# Reading the interface between a minibinder and RlpA

The target is a septal ring lytic transglycosylase of the RlpA family from Bradyrhizobium, or possibly one domain of it: MAAVRQHTPATSRRDAGGIKTASHGVASFYTEGEKTASGEKFNTLEMTAAHPTLPFGTKLRVTNLASGRSVTVRVNDRGPYVQGRIVDVSYSAADALGMVGKGVAKVKLDVVQ

The starting design is an 82-residue minibinder: QKYKKIRMSLRPDLNDPNKTITVEVVVDEDGRPVDVTVTDELEGYVVIIVVPPVDGEVVVAVSVTNPNGVVVNFRVREPLLQ

Predicted structure:
């Protein structure tokens, strides 16, 4: 497994990508969007998240590494699309995480069974 | 019918609703951006606009960073010209 920096084509499938690469990274939040990728009306007051690859409906625990605060969000959207950002959460989730003041936080993601 | 225009009126400062930025993106029939315009720019704000390739849809993701480094994000999702 020497330092493979190249992204393999999706057909390799050996790491599914999203879950392994989304363990630690930067979260941000978004306040506006009309319809999510799952087809829902975006409501920034619900505990929801955008994730690049996790199935819609996935429950995701987001932990702010600086504050130790955690929330559980439901994946209903796609993105973020900025390198280094692994999840965008709703405003309510960001507020509960204590991250609204900076707009970003280093987080750990855990899929909740 | 050849091009689709997407206009976003954004309030990137949660403490001052009078601070607005307008983003317009024009995409071709394949959803590729052919023009991006930012108006009502706010001094010291940085606007990053991403139009990812998504089948059948146009997605415009905007990340706005204020002079103090605070980031707020916005996105619009619309069907392509069909």
């Amino acid at each position: 497994m020497a330092a493979v920096r190249q992204h393999t084509p999706a057909t390799s499938r050996r790491d599914a990508g999203g879950i392994k690469t989304a363990s630690h990274g930067v979260a941000s939040f978004y306040t506006e969007g009309e319809k999510t990728a799952s087809g829902e009306k975006f409501n920034t007051l619900e505990m929801t998240a955008a994730h690049p690859t996790l199935p819609f409906g996935t429950k995701l625990r987001v932990t702010n590494l600086a504050s130790g605060r955690s929330v559980t969000v439901r994946v209903n959207d796609r993105g973020p699309y900025v390198q280094g950002r692994i999840v965008d959460v709703s405003y309510s989730a960001a507020d509960a995480l204590g991250m609204v003041g900076k707009g970003v936080a280093k987080v750990k993601l855990d899929v909740v069974q | 019918q050849k091009y689709k225009k997407i206009r976003m009126s954004l309030r990137p400062d949660l403490n001052d609703p009078n601070k607005t930025i307008t983003v317009e993106v024009v995409v071709d029939e394949d959803g590729r951006p052919v023009d991006v315009t930012v108006t009502d720019e706010l001094e010291g704000y940085v606007v990053i606009i991403v139009v990812p390739p998504v089948d059948g849809e146009v997605v415009v993701a905007v990340s706005v960073t204020n002079p103090n480094g605070v980031v707020v994000n916005f996105r619009v999702r619309e069907p392509l010209l069909q």

The site is mostly loops. It offers aromatic surfaces at target F29, Y30 and Y81, along with charged side chains such as E32, D77, R85 and D88. The starting binder lays its sixth strand across this site, making backbone hydrogen bonds with target F29 and K102, while its fourth and fifth strands rest against target Y81.

All structures and binding effects here are predictions from computer-modelled interfaces, with nothing measured. Each variant is built on the best design so far and compared with it, and mutations always refer to the binder.

## 1. S9I

S9I is predicted to leave binding about the same. The serine, in the binder's first strand, has no consistent contact with the target, and the larger, nonpolar isoleucine only grazes target E32. The position seems too peripheral to matter much here, and the starting design stays in place.

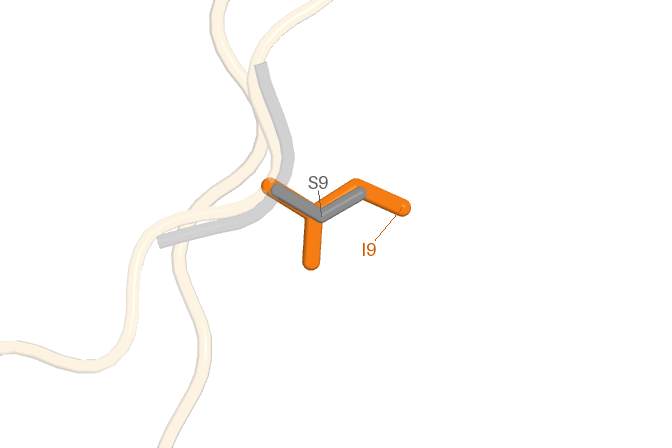
S9I, with the old binder overlaid on the new pose, the old side chain in gray and the new in orange; target residues, blue in close-ups, are too distant to appear here. Dashes in these pictures mark polar contacts in a single prediction; only those that persist from model to model count as bonds in the text.

## 2. V76R

V76R is predicted to improve binding. Although it lies in the sixth strand, the valine makes no lasting contact with the target. Arginine is longer and positively charged, and it forms a salt bridge with target E34, the likely source of the gain. Next door, binder R75 also settles against target D88. The mutation is carried forward.

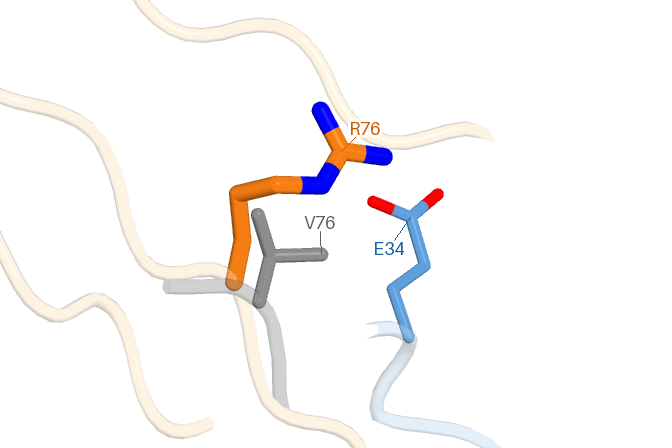
V76R beside target E34.

## 3. N73L

N73L makes a much poorer predicted binder. From the sixth strand, the asparagine hydrogen-bonds to target S28, R85 and the backbone of F29, and lies against F29 and Y30. Leucine is similar in size, but its side chain cannot form hydrogen bonds. That may explain the loss, though the variant cannot be placed reliably on the target. Binder N73 stays.

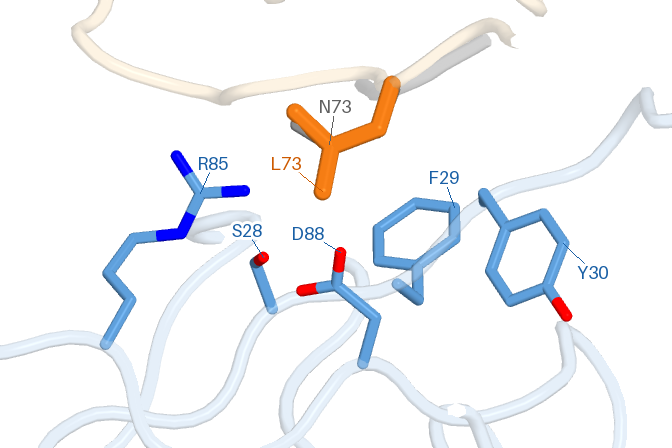
N73L overlaid on the earlier design's pose, among target S28, F29, Y30, R85 and D88.

## 4. R77D

R77D is predicted to weaken binding sharply. This sixth-strand arginine rests on target T36 and A37 and forms a salt bridge with target D77, which happens to share its number. The mutation shortens the side chain and reverses its charge, plausibly turning attraction into repulsion. No dependable structure of the complex emerges, and the arginine is kept.

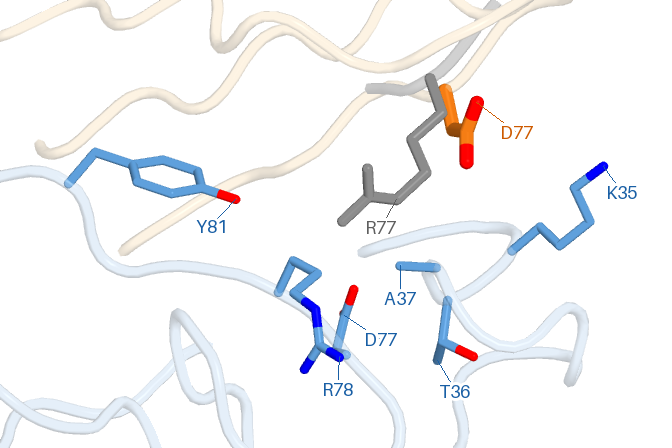
Binder R77D with target K35, T36, A37, D77, R78 and Y81.

## 5. P52V

P52V is predicted to impair binding. Both proline and valine lean on target Y81 from this binder loop, so the contacts do not explain the difference. Proline's ring restricts the backbone and may help hold the loop in a useful shape. The mutation is dropped.

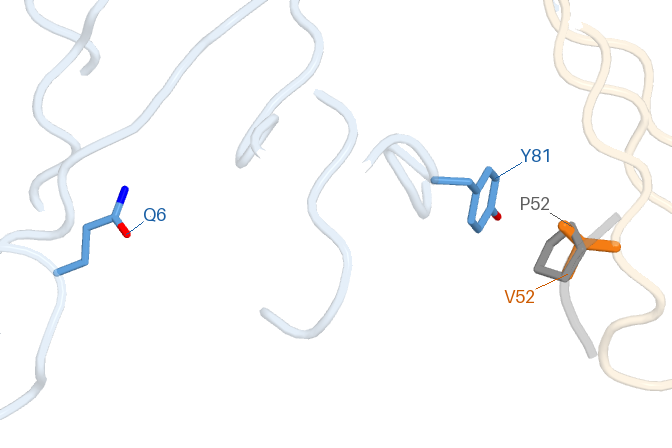
P52V near target Q6 and Y81.

## 6. S63E

S63E is predicted to strengthen binding greatly. The serine, in the fifth strand, hydrogen-bonds to target R85. Glutamate makes a salt bridge there instead and also lies against target V82, so its charge and reach both appear to suit the spot.

Elsewhere, binder V59 and R77 gain contacts with target Y81, and binder V71 meets target G103. Binder N73 gives up its hydrogen bond to target R85, and binder R75 its packing against target D88. This becomes the best design so far.

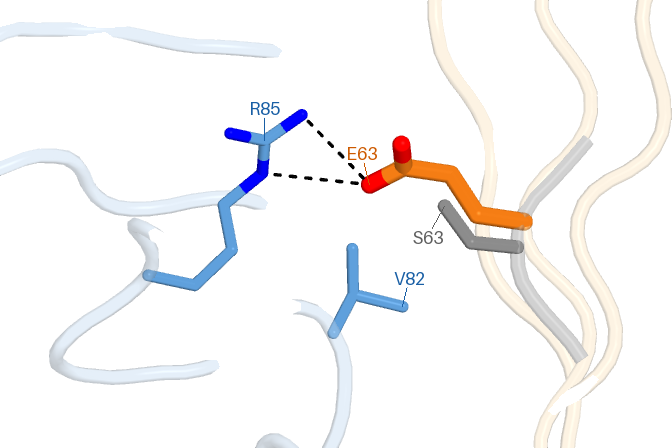
S63E alongside target V82 and R85.

## 7. R77S

With R77S, the design is a far poorer predicted binder. The arginine now touches target A37, pairs with target D77 and hydrogen-bonds to target Y81. Serine keeps none of this and merely brushes target K35. It seems too short to span the gap, and it has no positive charge to offer. The variant is set aside.

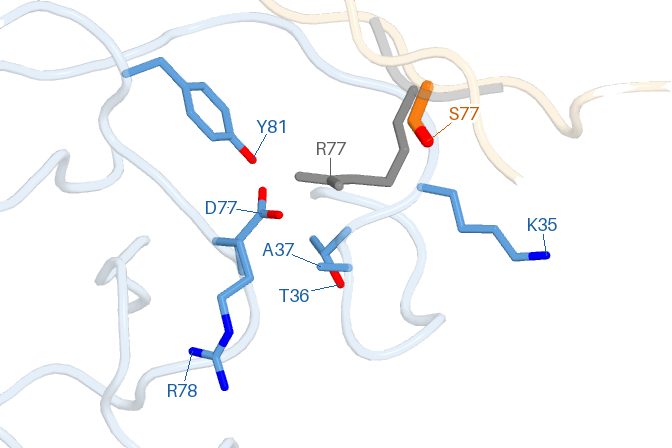
R77S with target K35, A37, D77 and Y81 among its neighbours.

## 8. E63D

E63D is predicted to impair binding severely. Aspartate keeps the negative charge but is one methylene group shorter, which may prevent it from reaching target R85 and resting on V82 as glutamate does. The modelled complex is too uncertain to confirm this, but charge alone appears insufficient. Binder E63 is retained.

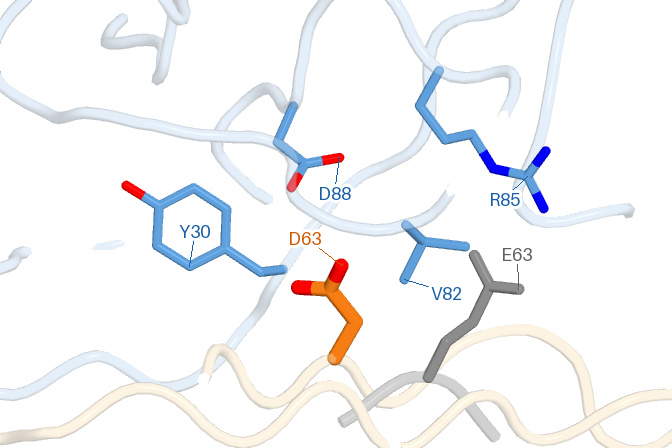
E63D superimposed on the earlier design's pose, with target Y30, V82, R85 and D88.

## 9. E41K and N73T

Together, E41K and N73T are predicted to weaken binding. Binder position 41 lies in a loop and has no stable target contact with either side chain. At position 73, threonine still hydrogen-bonds to the backbone of target F29, but loses the asparagine's backbone pairing with target T31 and its packing against Y30. The backbone bond between binder R75 and target E32 also disappears.

These losses point toward N73T, although neither mutation is tested alone. Neither is kept.

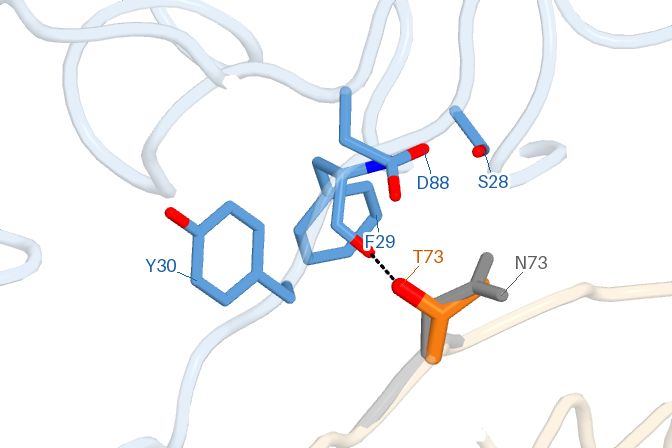
N73T with target S28, F29, Y30 and D88, the old binder overlaid on the new pose.

## 10. R77L

R77L yields a much poorer predicted binder. Leucine could in principle cover a small nonpolar residue like target A37, but it cannot replace the arginine's salt bridge to target D77 or hydrogen bond to target Y81. This reading rests on chemistry, since the variant has no trustworthy placement on the target. The arginine remains.

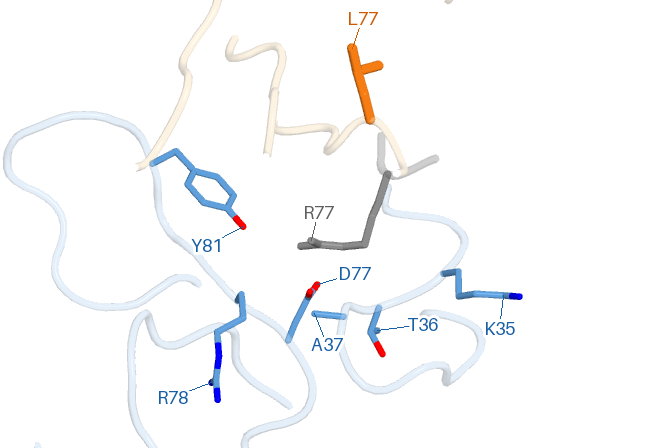
R77L placed on the earlier design's pose, near target T36, A37, D77 and Y81.

## 11. E63Y

E63Y is predicted to weaken binding substantially. Tyrosine still touches target V82 and adds a hydrogen bond to the backbone of target Y81, but the salt bridge to R85 is gone. Binder I49 and V51 replace V50 and P52 against target Y81, and binder V70 leaves target G101. Lost charge and added bulk may both contribute, and the glutamate stays.

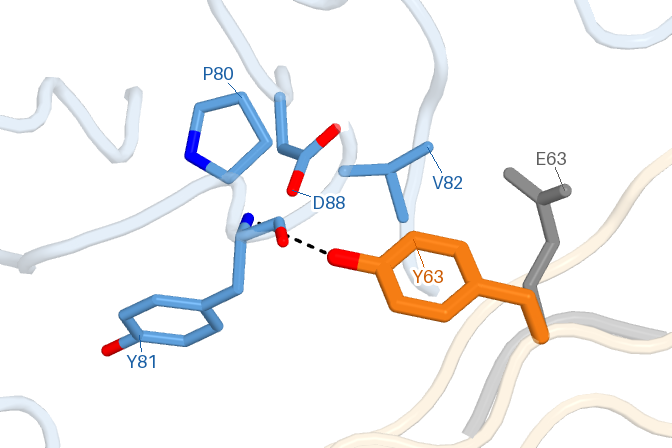
E63Y with target P80, Y81, V82 and D88, the old binder superimposed on the new pose.

## 12. V59Y

V59Y makes a poorer predicted binder. Like the fifth-strand valine it replaces, tyrosine contacts target Y81, and it also hydrogen-bonds to the backbone of target R78. However, the binder shifts, taking its V50 and A61 off target Y81 and its E63 off target V82. Making room for the ring seems to cost more than the new bond returns, so the valine is kept.

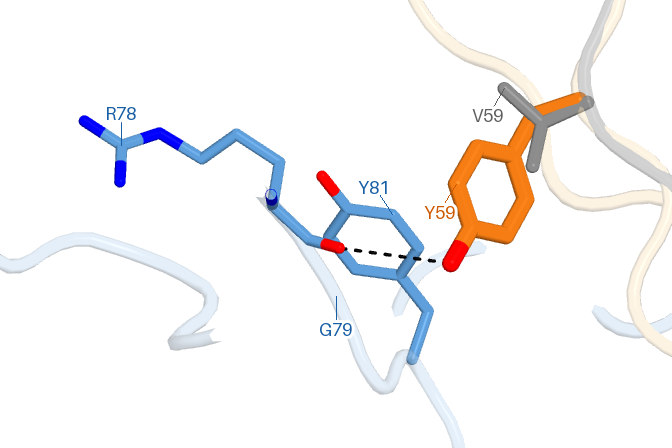
V59Y near target R78, G79 and Y81, with the old binder aligned to the new pose.

## 13. R77Y

R77Y is predicted to impair binding heavily. Tyrosine lies against target T36 and A37 and hydrogen-bonds to target D77, but lacks the arginine's salt bridge and its bond to target Y81. Binder V50, P52 and V59 also lose touch with Y81, while binder V51 moves onto it and binder E57 pairs with target K35.

Filling this space with a neutral hydrogen-bonding group is apparently not enough. The mutation is discarded.

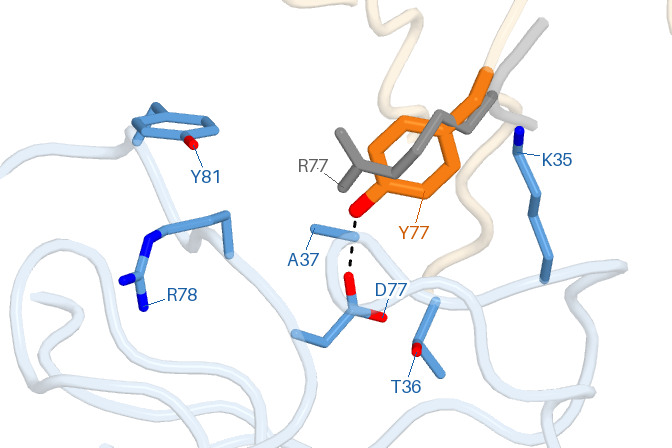
R77Y among target K35, T36, A37, D77, R78 and Y81.

## 14. F74W

The F74W variant is a far poorer predicted binder. Either ring rests against target E32 from the sixth strand, but with tryptophan the binder sits differently. Binder V50 and P52 come off target Y81, and binder V72 off target F29. New contacts form from binder I49, V51 and R77 to target V82, Y81 and the K35 backbone, respectively. The larger ring may force a less favorable fit overall, and phenylalanine stays.

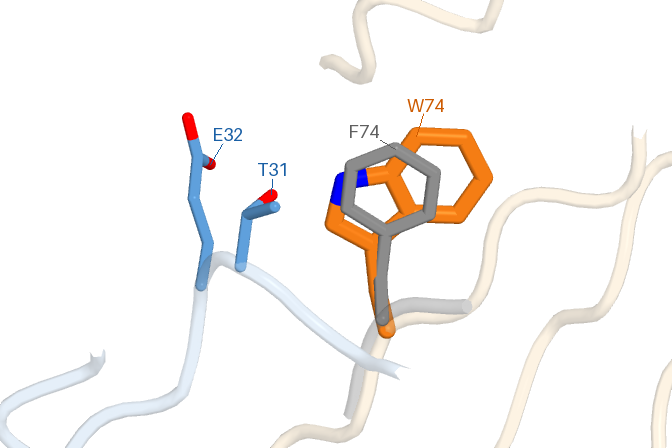
F74W next to target T31 and E32.

## 15. G69Y

G69Y is predicted to weaken binding greatly. This sixth-strand glycine only skims target K102, and the variant's position on the target is uncertain, so contacts offer little explanation. Glycine fits tight spaces and backbone angles that other residues tolerate poorly, and either property could matter here. The mutation is not carried forward.

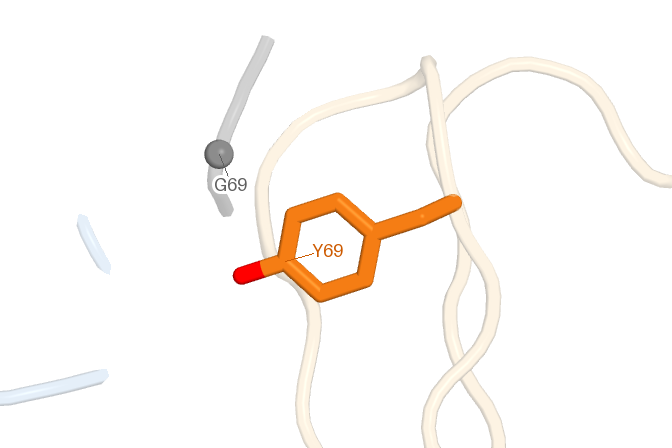
G69Y overlaid on the earlier design's pose, with no target residue near enough to show.

## 16. S9I and R75Y

Combined, S9I and R75Y are predicted to improve binding. Binder position 9 only grazes target E32, before and after. At position 75, in the sixth strand, tyrosine preserves the arginine's packing against target Y30 and backbone pairing with E32. It trades the salt bridge with target D88 for a hydrogen bond, loses a bond to the target R78 backbone, and gains packing against Y81 and D88.

Binder R77 now bonds to that R78 backbone, binder R11 makes a backbone hydrogen bond with target E32, and binder L14 reaches target Y91. Since S9I alone changed little in an earlier design, the tyrosine's fit among the target's aromatic rings is the likelier cause, though R75Y is not tested alone. Both mutations are kept.

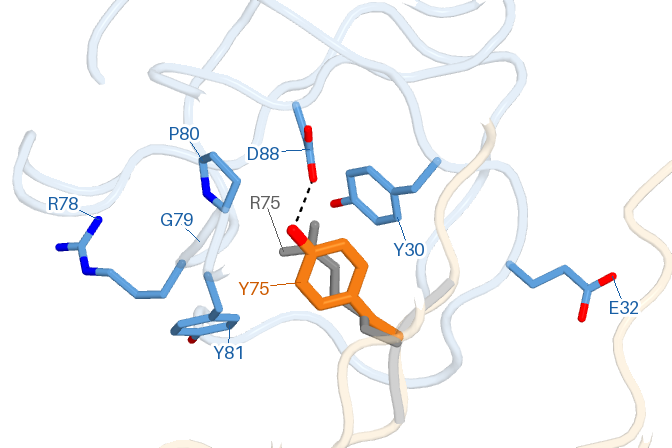
R75Y surrounded by target Y30, E32, R78, G79, P80, Y81 and D88.

## 17. N73I

N73I is predicted to impair binding sharply. Isoleucine fits against target S28, F29 and Y30 and keeps the backbone pairing with F29. It loses the asparagine's side-chain hydrogen bonds to S28 and the F29 backbone, as well as the pairing with target T31. Binder R11 also loses its bond to target E32. Nonpolar packing seems a poor substitute for this network, and the asparagine stays.

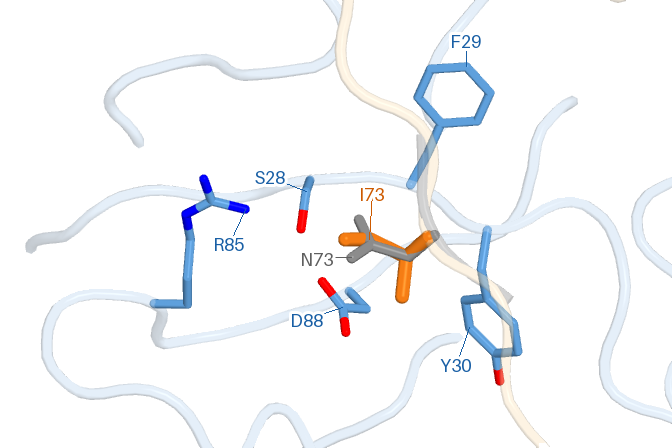
N73I amid target S28, F29, Y30, R85 and D88.

## What this target wants from a binder

The best design overall is variant 16, a far better predicted binder than the start, with a confidently modelled interface. It carries S9I, S63E, R75Y and V76R: QKYKKIRMILRPDLNDPNKTITVEVVVDEDGRPVDVTVTDELEGYVVIIVVPPVDGEVVVAVEVTNPNGVVVNFYRREPLLQ

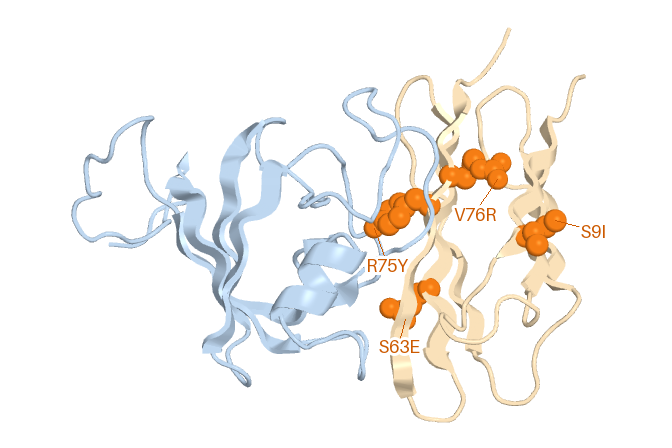
The whole final complex, with the target in pale blue, the binder in pale orange and side chains that differ from the start as orange spheres.

The predictions favor a binder strand whose backbone pairs with target F29, T31, E32 and K102. Along it, they prefer asparagine at position 73, hydrogen-bonding to target S28 and the F29 backbone, and probably tyrosine at 75, against target Y30, Y81 and D88.

They also favor long, charged side chains facing opposite charges: binder E63 with target R85, binder R76 with target E34, and binder R77 with target D77. Reach appears to matter alongside charge, since even aspartate is a poor replacement at 63. Around these pairs, compact binder residues V50, P52, V59 and A61 cradle target Y81, binder L14 and V72 cover target F29, and binder V70 and V71 lie along the target loop from G101 to V104.

The predictions argue against nonpolar replacements for binder N73, against removing the charge of E63 or R77, and against swapping P52 for valine. They also disfavor extra aromatic bulk at binder V59, G69 and F74, where keeping the existing fit appears to be worth more than a larger side chain.